Client: The target is the HTH-type transcriptional activator CmpR.

Target sequence: MKEINQKRLAYFYEAVALGTIRAAADKLDVAPSAVSRQIAQLEEELACILIERHRKGVRTTEAGKLLLHYYRESISNEEVCLSELQALRGLKSGHIALAIGEGFIGDIMSIALPQFQALYPDITLSLHIAGSNELIRRVQEDEAHIGVLFHPPHNQKLRSHEISSHPLCAIVPPSHPLVHLNRPIELEEILPYPIALQEAEFGVRQLIAVAEFKHRVRLSPSITVNSFSLLKEYVRSNMGITILPEFVVRRELEDGHVISLPIIDPILCSGEVHLVTRLGRQLTEAPLALLKHLQAWIRDFHL

Starting binder: DFKLEVEEMNEDGDGLFVLEDDGNEYEFFVSGDQVRFLSNEDAEDRDEILDLFESLYRRFRRYIRRRRR

Every structure and every verdict on binding here is a computed prediction, not a measurement.

How does the first trial, Glu8Asp + Asn10Asp + Arg46His + Glu54Arg in the binder, fare?

Consultant: It underperforms the start by a wide margin in silico. Originally, binder Glu8 and Arg46 form salt bridges with target Arg216 and Glu272, Asn10 rests on target Phe213, and Glu54 meets target His154 and Gln156. The variant cannot be placed reliably, and no single swap can be blamed.

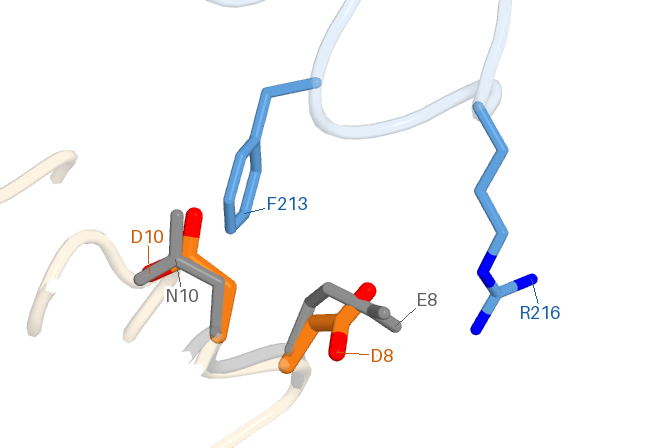
Glu8Asp + Asn10Asp overlaid on the earlier pose near target Phe213 and Arg216, with old side chains gray, new ones orange and target residues blue. Dashes in these pictures mark polar contacts in a single prediction; the description keeps to bonds found in a majority of the models.

Client: What about Asn40Pro, in a loop?

Consultant: It heavily underperforms the start in silico. Binder Asn40 touches target Ser270 and hydrogen-bonds to its backbone. Proline cannot donate that bond and restricts the loop's shape; either might matter, but there is no dependable pose to check.

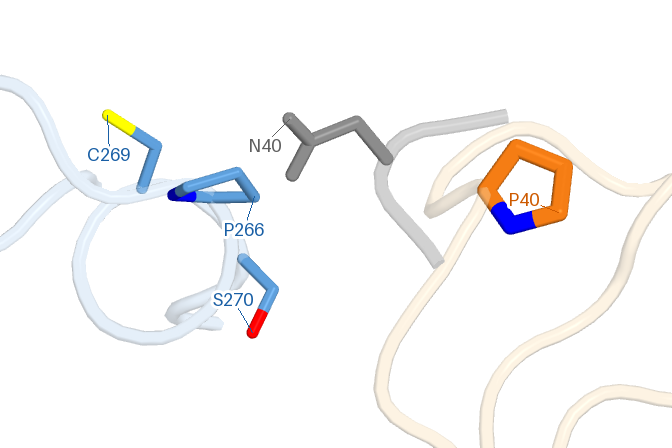
Asn40Pro overlaid on the earlier pose near target Pro266, Cys269 and Ser270.

Client: And Glu8Gln, on the first strand?

Consultant: This outperforms the start in silico and becomes the best design so far. Gln8 stays against target Phe213 and hydrogen-bonds to its backbone, while the salt bridge to target Arg216 goes, as does binder Glu27's to target Lys214. An amide can donate a hydrogen bond where a carboxylate cannot, which plausibly outweighs those losses.

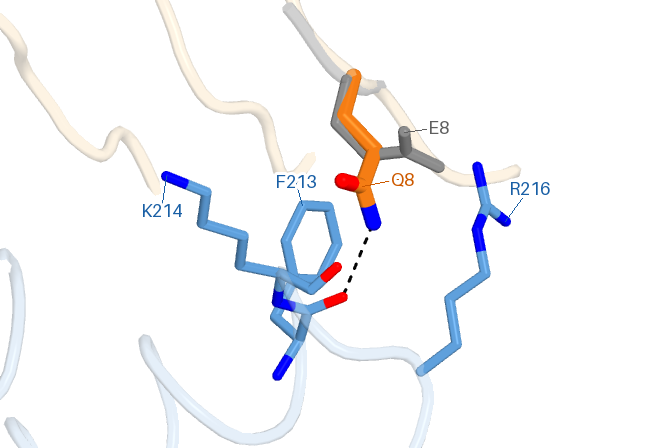
Glu8Gln beside target Phe213, Lys214 and Arg216.

Client: With Gln8 kept, what does Arg46Glu do in the helix?

Consultant: In silico, it underperforms the best design so far severely. Arg46 lies against target Ile163 and pairs with target Glu272. Glutamate puts a negative charge beside that acid, probably turning attraction into repulsion, and the return of binder Glu27's salt bridge does not compensate.

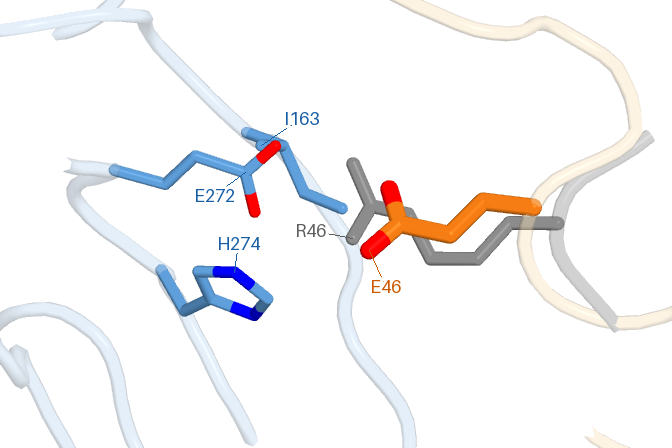
Arg46Glu with target Ile163, Glu272 and His274.

Client: How about Leu38Arg?

Consultant: It underperforms badly in silico. The binder's loop residue Leu38 touches target Ile267, a greasy neighbor likely to suit a charged group poorly, though the arginine's placement is uncertain.

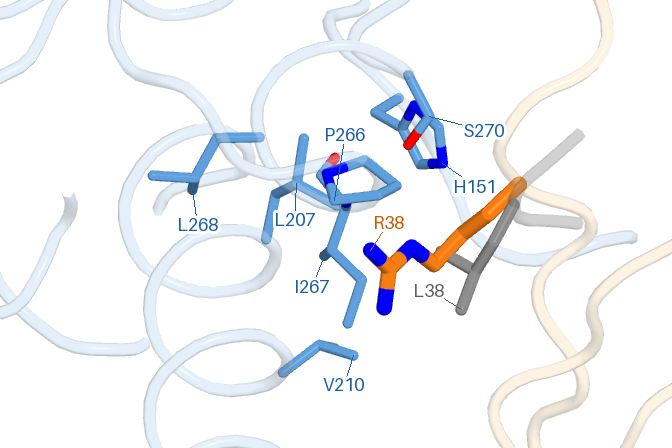
Leu38Arg overlaid on the earlier pose near target Leu207, Val210 and Ile267.

Client: What comes of Gln34Met + Arg36Gln + Arg46His + Leu50Gln?

Consultant: The combination greatly underperforms in silico, with no trustworthy pose. Beforehand, binder Gln34 and Arg36 rest on target Pro153, Arg36 hydrogen-bonds to target Gln206, and Leu50 touches target His154. Removing Arg46's salt bridge is a reasonable suspect, but the effects cannot be separated.

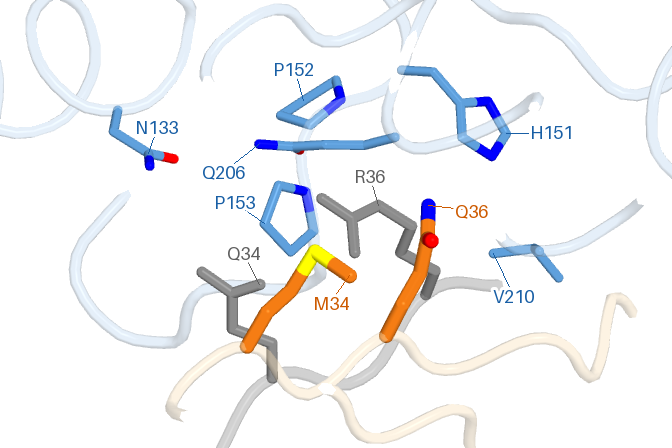
Arg36Gln + Gln34Met near target His151, Pro153 and Gln206.

Client: And Arg36Lys alone, on the fourth strand?

Consultant: It comes out about level in silico and is not kept. Like arginine, lysine contacts target Pro153 and hydrogen-bonds to target Gln206; at target His151, a hydrogen bond to the backbone replaces packing. The two long, positive side chains appear to do similar work.

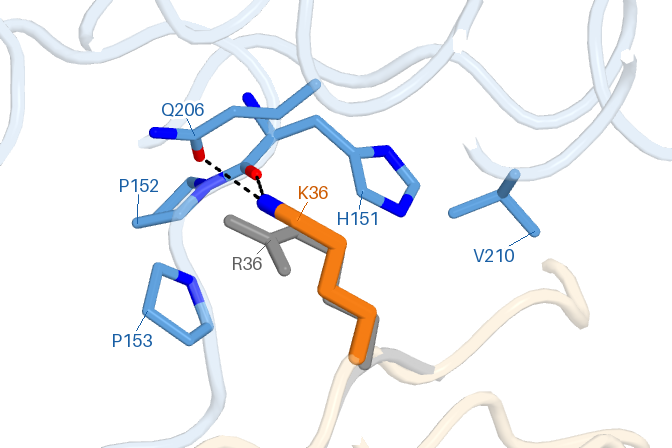
Arg36Lys with target His151, Pro153 and Gln206.

Client: What about Asn10Glu + Leu38Phe + Asn40His + Glu54Tyr?

Consultant: It roughly ties in silico, so the best design so far stands. Binder Phe38 reaches beyond target Ile267 to His151, Leu207, Val210 and Ser270, and Glu10 stays on target Phe213. However, His40 loses asparagine's faint contacts, and Tyr54 keeps a hydrogen bond to target His154 but not Gln156. Gains and losses may cancel.

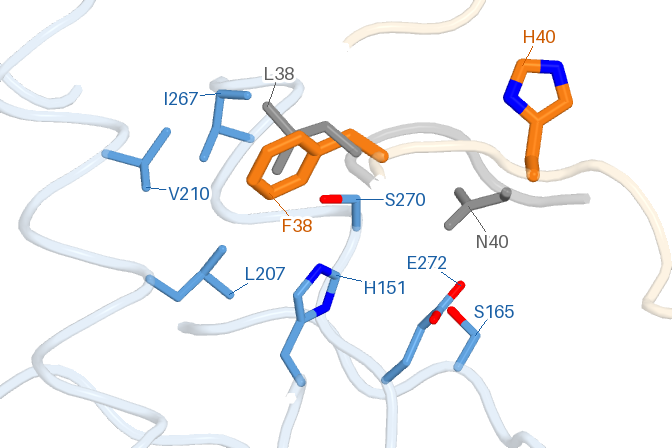
Leu38Phe + Asn40His near target His151, Leu207, Val210, Ile267 and Ser270.

Client: How does Asn10Gln + Asp14Glu + Gly15Lys + Glu27Met do?

Consultant: It underperforms sharply in silico. Binder Asn10 and Asp14 lie against target Phe213, which Gly15 grazes, while Glu27 only brushes target Lys214. With the variant's position unresolved, these contacts do not reveal the cause.

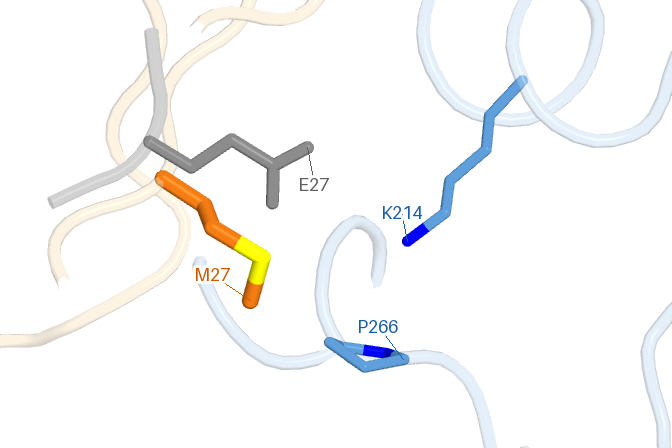
Glu27Met overlaid on the earlier pose near target Lys214 and Pro266.

Client: And Phe29Trp, on the third strand?

Consultant: That swap underperforms in silico. Either ring contacts target Val210 and Phe213, but binder Asp14 now loses touch with Phe213, although Glu7 gains a salt bridge to target Lys214. The larger ring may disturb the neighboring fit.

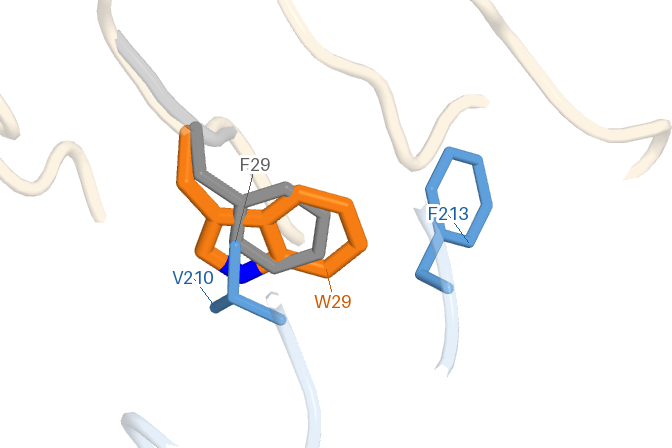
Phe29Trp with target Val210 and Phe213.

Client: What does Arg36Trp do?

Consultant: It outperforms the best design so far in silico and is carried forward with Gln8. Trp36 lies against target Pro153 and Gln206, giving up arginine's hydrogen bond to Gln206 and its contact with target His151. Elsewhere, binder Glu27 pairs with target Lys214, and Asn40 bonds to the backbone of target Ser270. Aromatic rings often stack well on proline, so a broad face may serve better here than a positive charge.

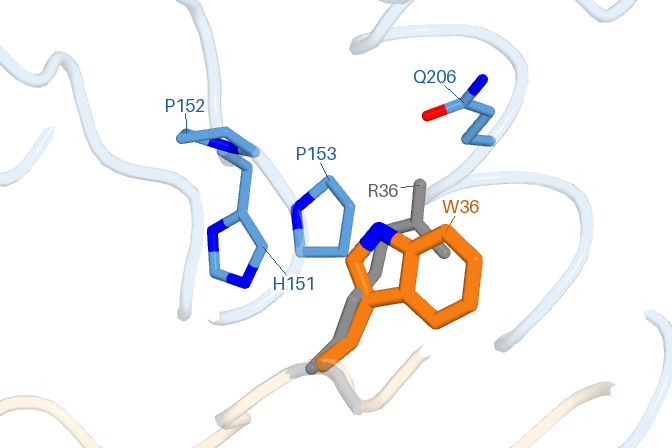
Arg36Trp beside target His151, Pro152, Pro153 and Gln206.

Client: From there, how about Phe29Leu?

Consultant: In silico it underperforms by a long way, and its docking is unreliable. Leucine is hydrophobic but presumably covers target Val210 and Phe213 less well than the ring. Given the tryptophan result, both size and shape seem to count.

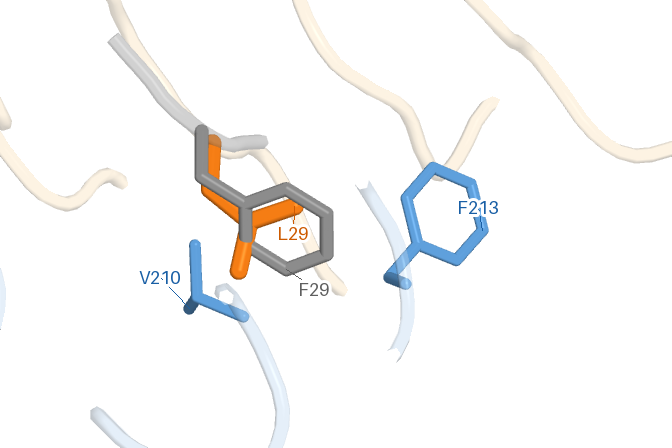
Phe29Leu with target Val210 and Phe213.

Client: And Met9Gln + Trp36Ala + Ala43Met + Arg46Glu?

Consultant: This trial strongly underperforms in silico and yields no credible pose. Binder Met9 only skims target Phe213, and Ala43 touches target Ile163. Losing the Trp36 ring and reversing Arg46's charge are both plausible causes, the latter having already hurt alone.

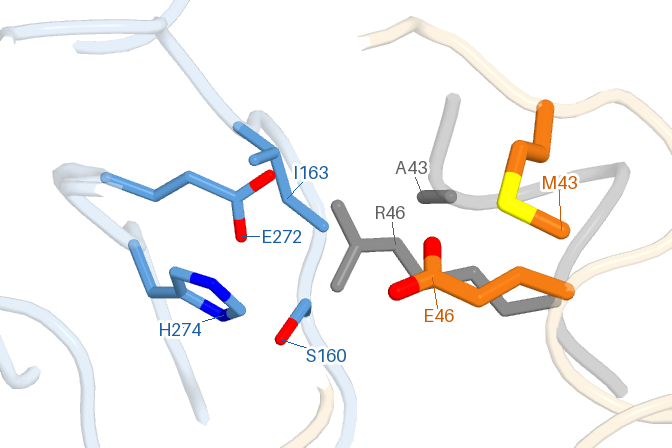
Arg46Glu + Ala43Met overlaid on the earlier pose near target Ser160, Ile163 and Glu272.

Client: What happens with Arg46Leu?

Consultant: Leucine underperforms drastically in silico. It makes no lasting contact, whereas arginine reaches target Ile163 and Glu272. Since a neutral replacement also suffers, avoiding repulsion seems insufficient: arginine's reach and charge probably contribute directly.

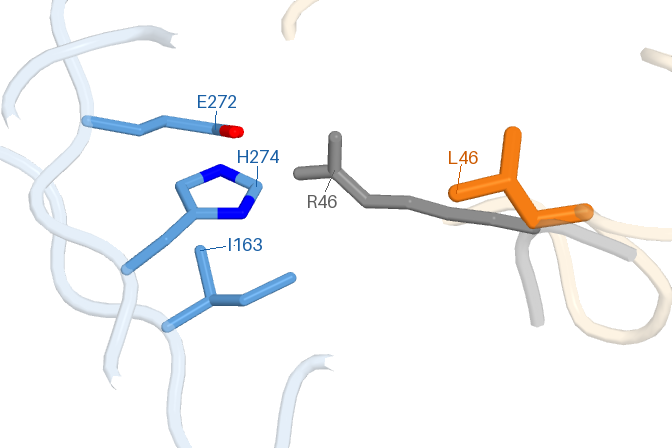
Arg46Leu with target Ile163, Glu272 and His274.

Client: And Ala43Ile, in the same helix?

Consultant: The result is essentially unchanged in silico, so alanine stays. Isoleucine does not hold alanine's contact with target Ile163, and binder Asn40 loses its hydrogen bond to target Ser270. The contacts do not explain why this costs so little.

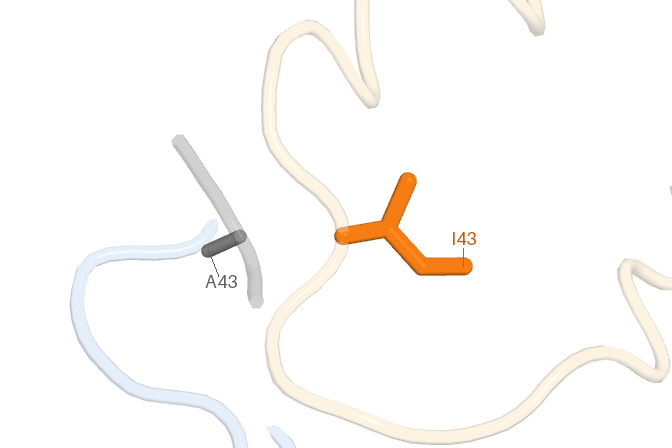
Ala43Ile, with the old binder overlaid on the new pose and no target residue near enough to draw.

Client: How does Gln8Arg + Asp14Glu + Leu16Met + Val35Gln fare?

Consultant: Together they underperform in silico. Arg8 keeps the bond to target Phe213's backbone but brings positive charge near target Arg216, a possible penalty. Glu14 loosens its contact with Phe213, and Met16 trades target Lys214 for Val210. Gln35 preserves the backbone pairing with target His154, which does not involve its side chain. No swap is isolated as the cause.

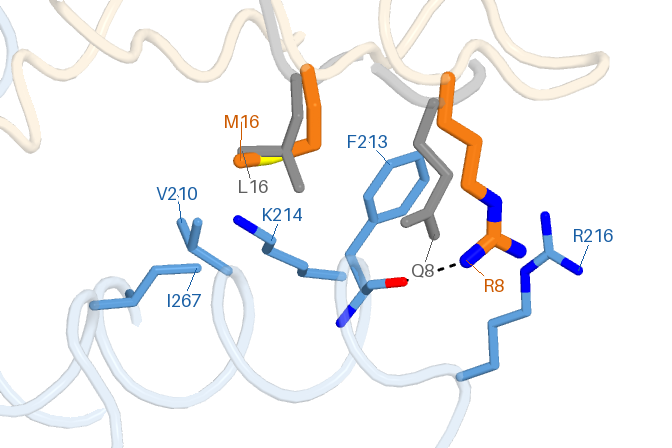
Gln8Arg + Leu16Met near target Val210, Phe213, Lys214 and Arg216.

Client: What about Asn10Asp + Glu41Val + Ala43Ile + Glu54Arg?

Consultant: This set outperforms the best design so far in silico and is kept. Ile43 now spreads across target Ser160, His161, Glu162 and Ile163. Asp10 still touches target Phe213, and Val41, like the glutamate, hardly reaches target Glu272. Arg54 rests on target Gln156, giving up hydrogen bonds to it and His154, and binder Glu27's salt bridge goes. Wider packing and less negative charge near Glu272 may help, but Ala43Ile alone changes little, so the credit belongs to the set.

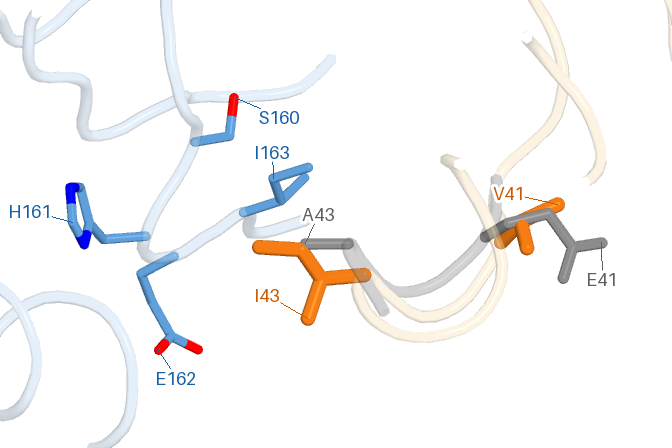
Ala43Ile + Glu41Val with target Ser160, His161, Glu162 and Ile163.

Client: Which design is best overall?

Consultant: The one carrying Glu8Gln + Asn10Asp + Arg36Trp + Glu41Val + Ala43Ile + Glu54Arg. It far outperforms the start in silico, with a confidently predicted interface.

Final binder: DFKLEVEQMDEDGDGLFVLEDDGNEYEFFVSGDQVWFLSNVDIEDRDEILDLFRSLYRRFRRYIRRRRR

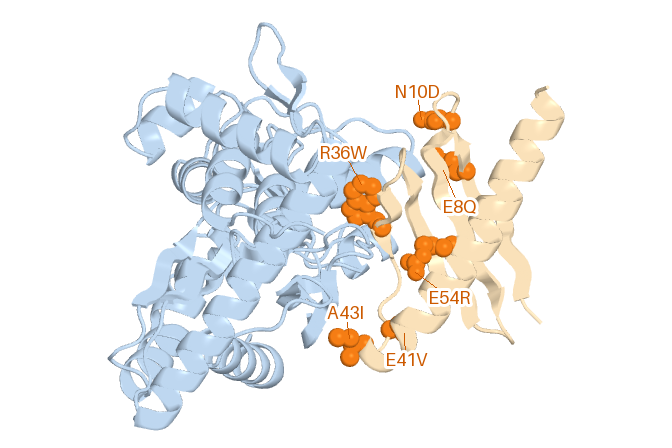
The final complex, with the target pale blue, the binder pale orange and side chains that differ from the start as orange spheres.

Client: So what does this target want from a binder?

Consultant: The predictions favor covering target Val210 and Phe213 with phenylalanine at binder position 29, supported by Leu16, while a neutral amide at 8 bonds to Phe213's backbone. At the target loop around Pro153, they favor tryptophan at 36, alongside backbone hydrogen bonds from binder Val35 and Phe37. At target Ile163 and Glu272, they favor a long, positive arginine at 46, with isoleucine at 43 adding contact when its companion swaps are present.

They disfavor glutamate or leucine at binder position 46, leucine or tryptophan at 29, arginine at the hydrophobic position 38, and proline at 40. Extra contacts or salt bridges alone do not guarantee stronger predicted binding.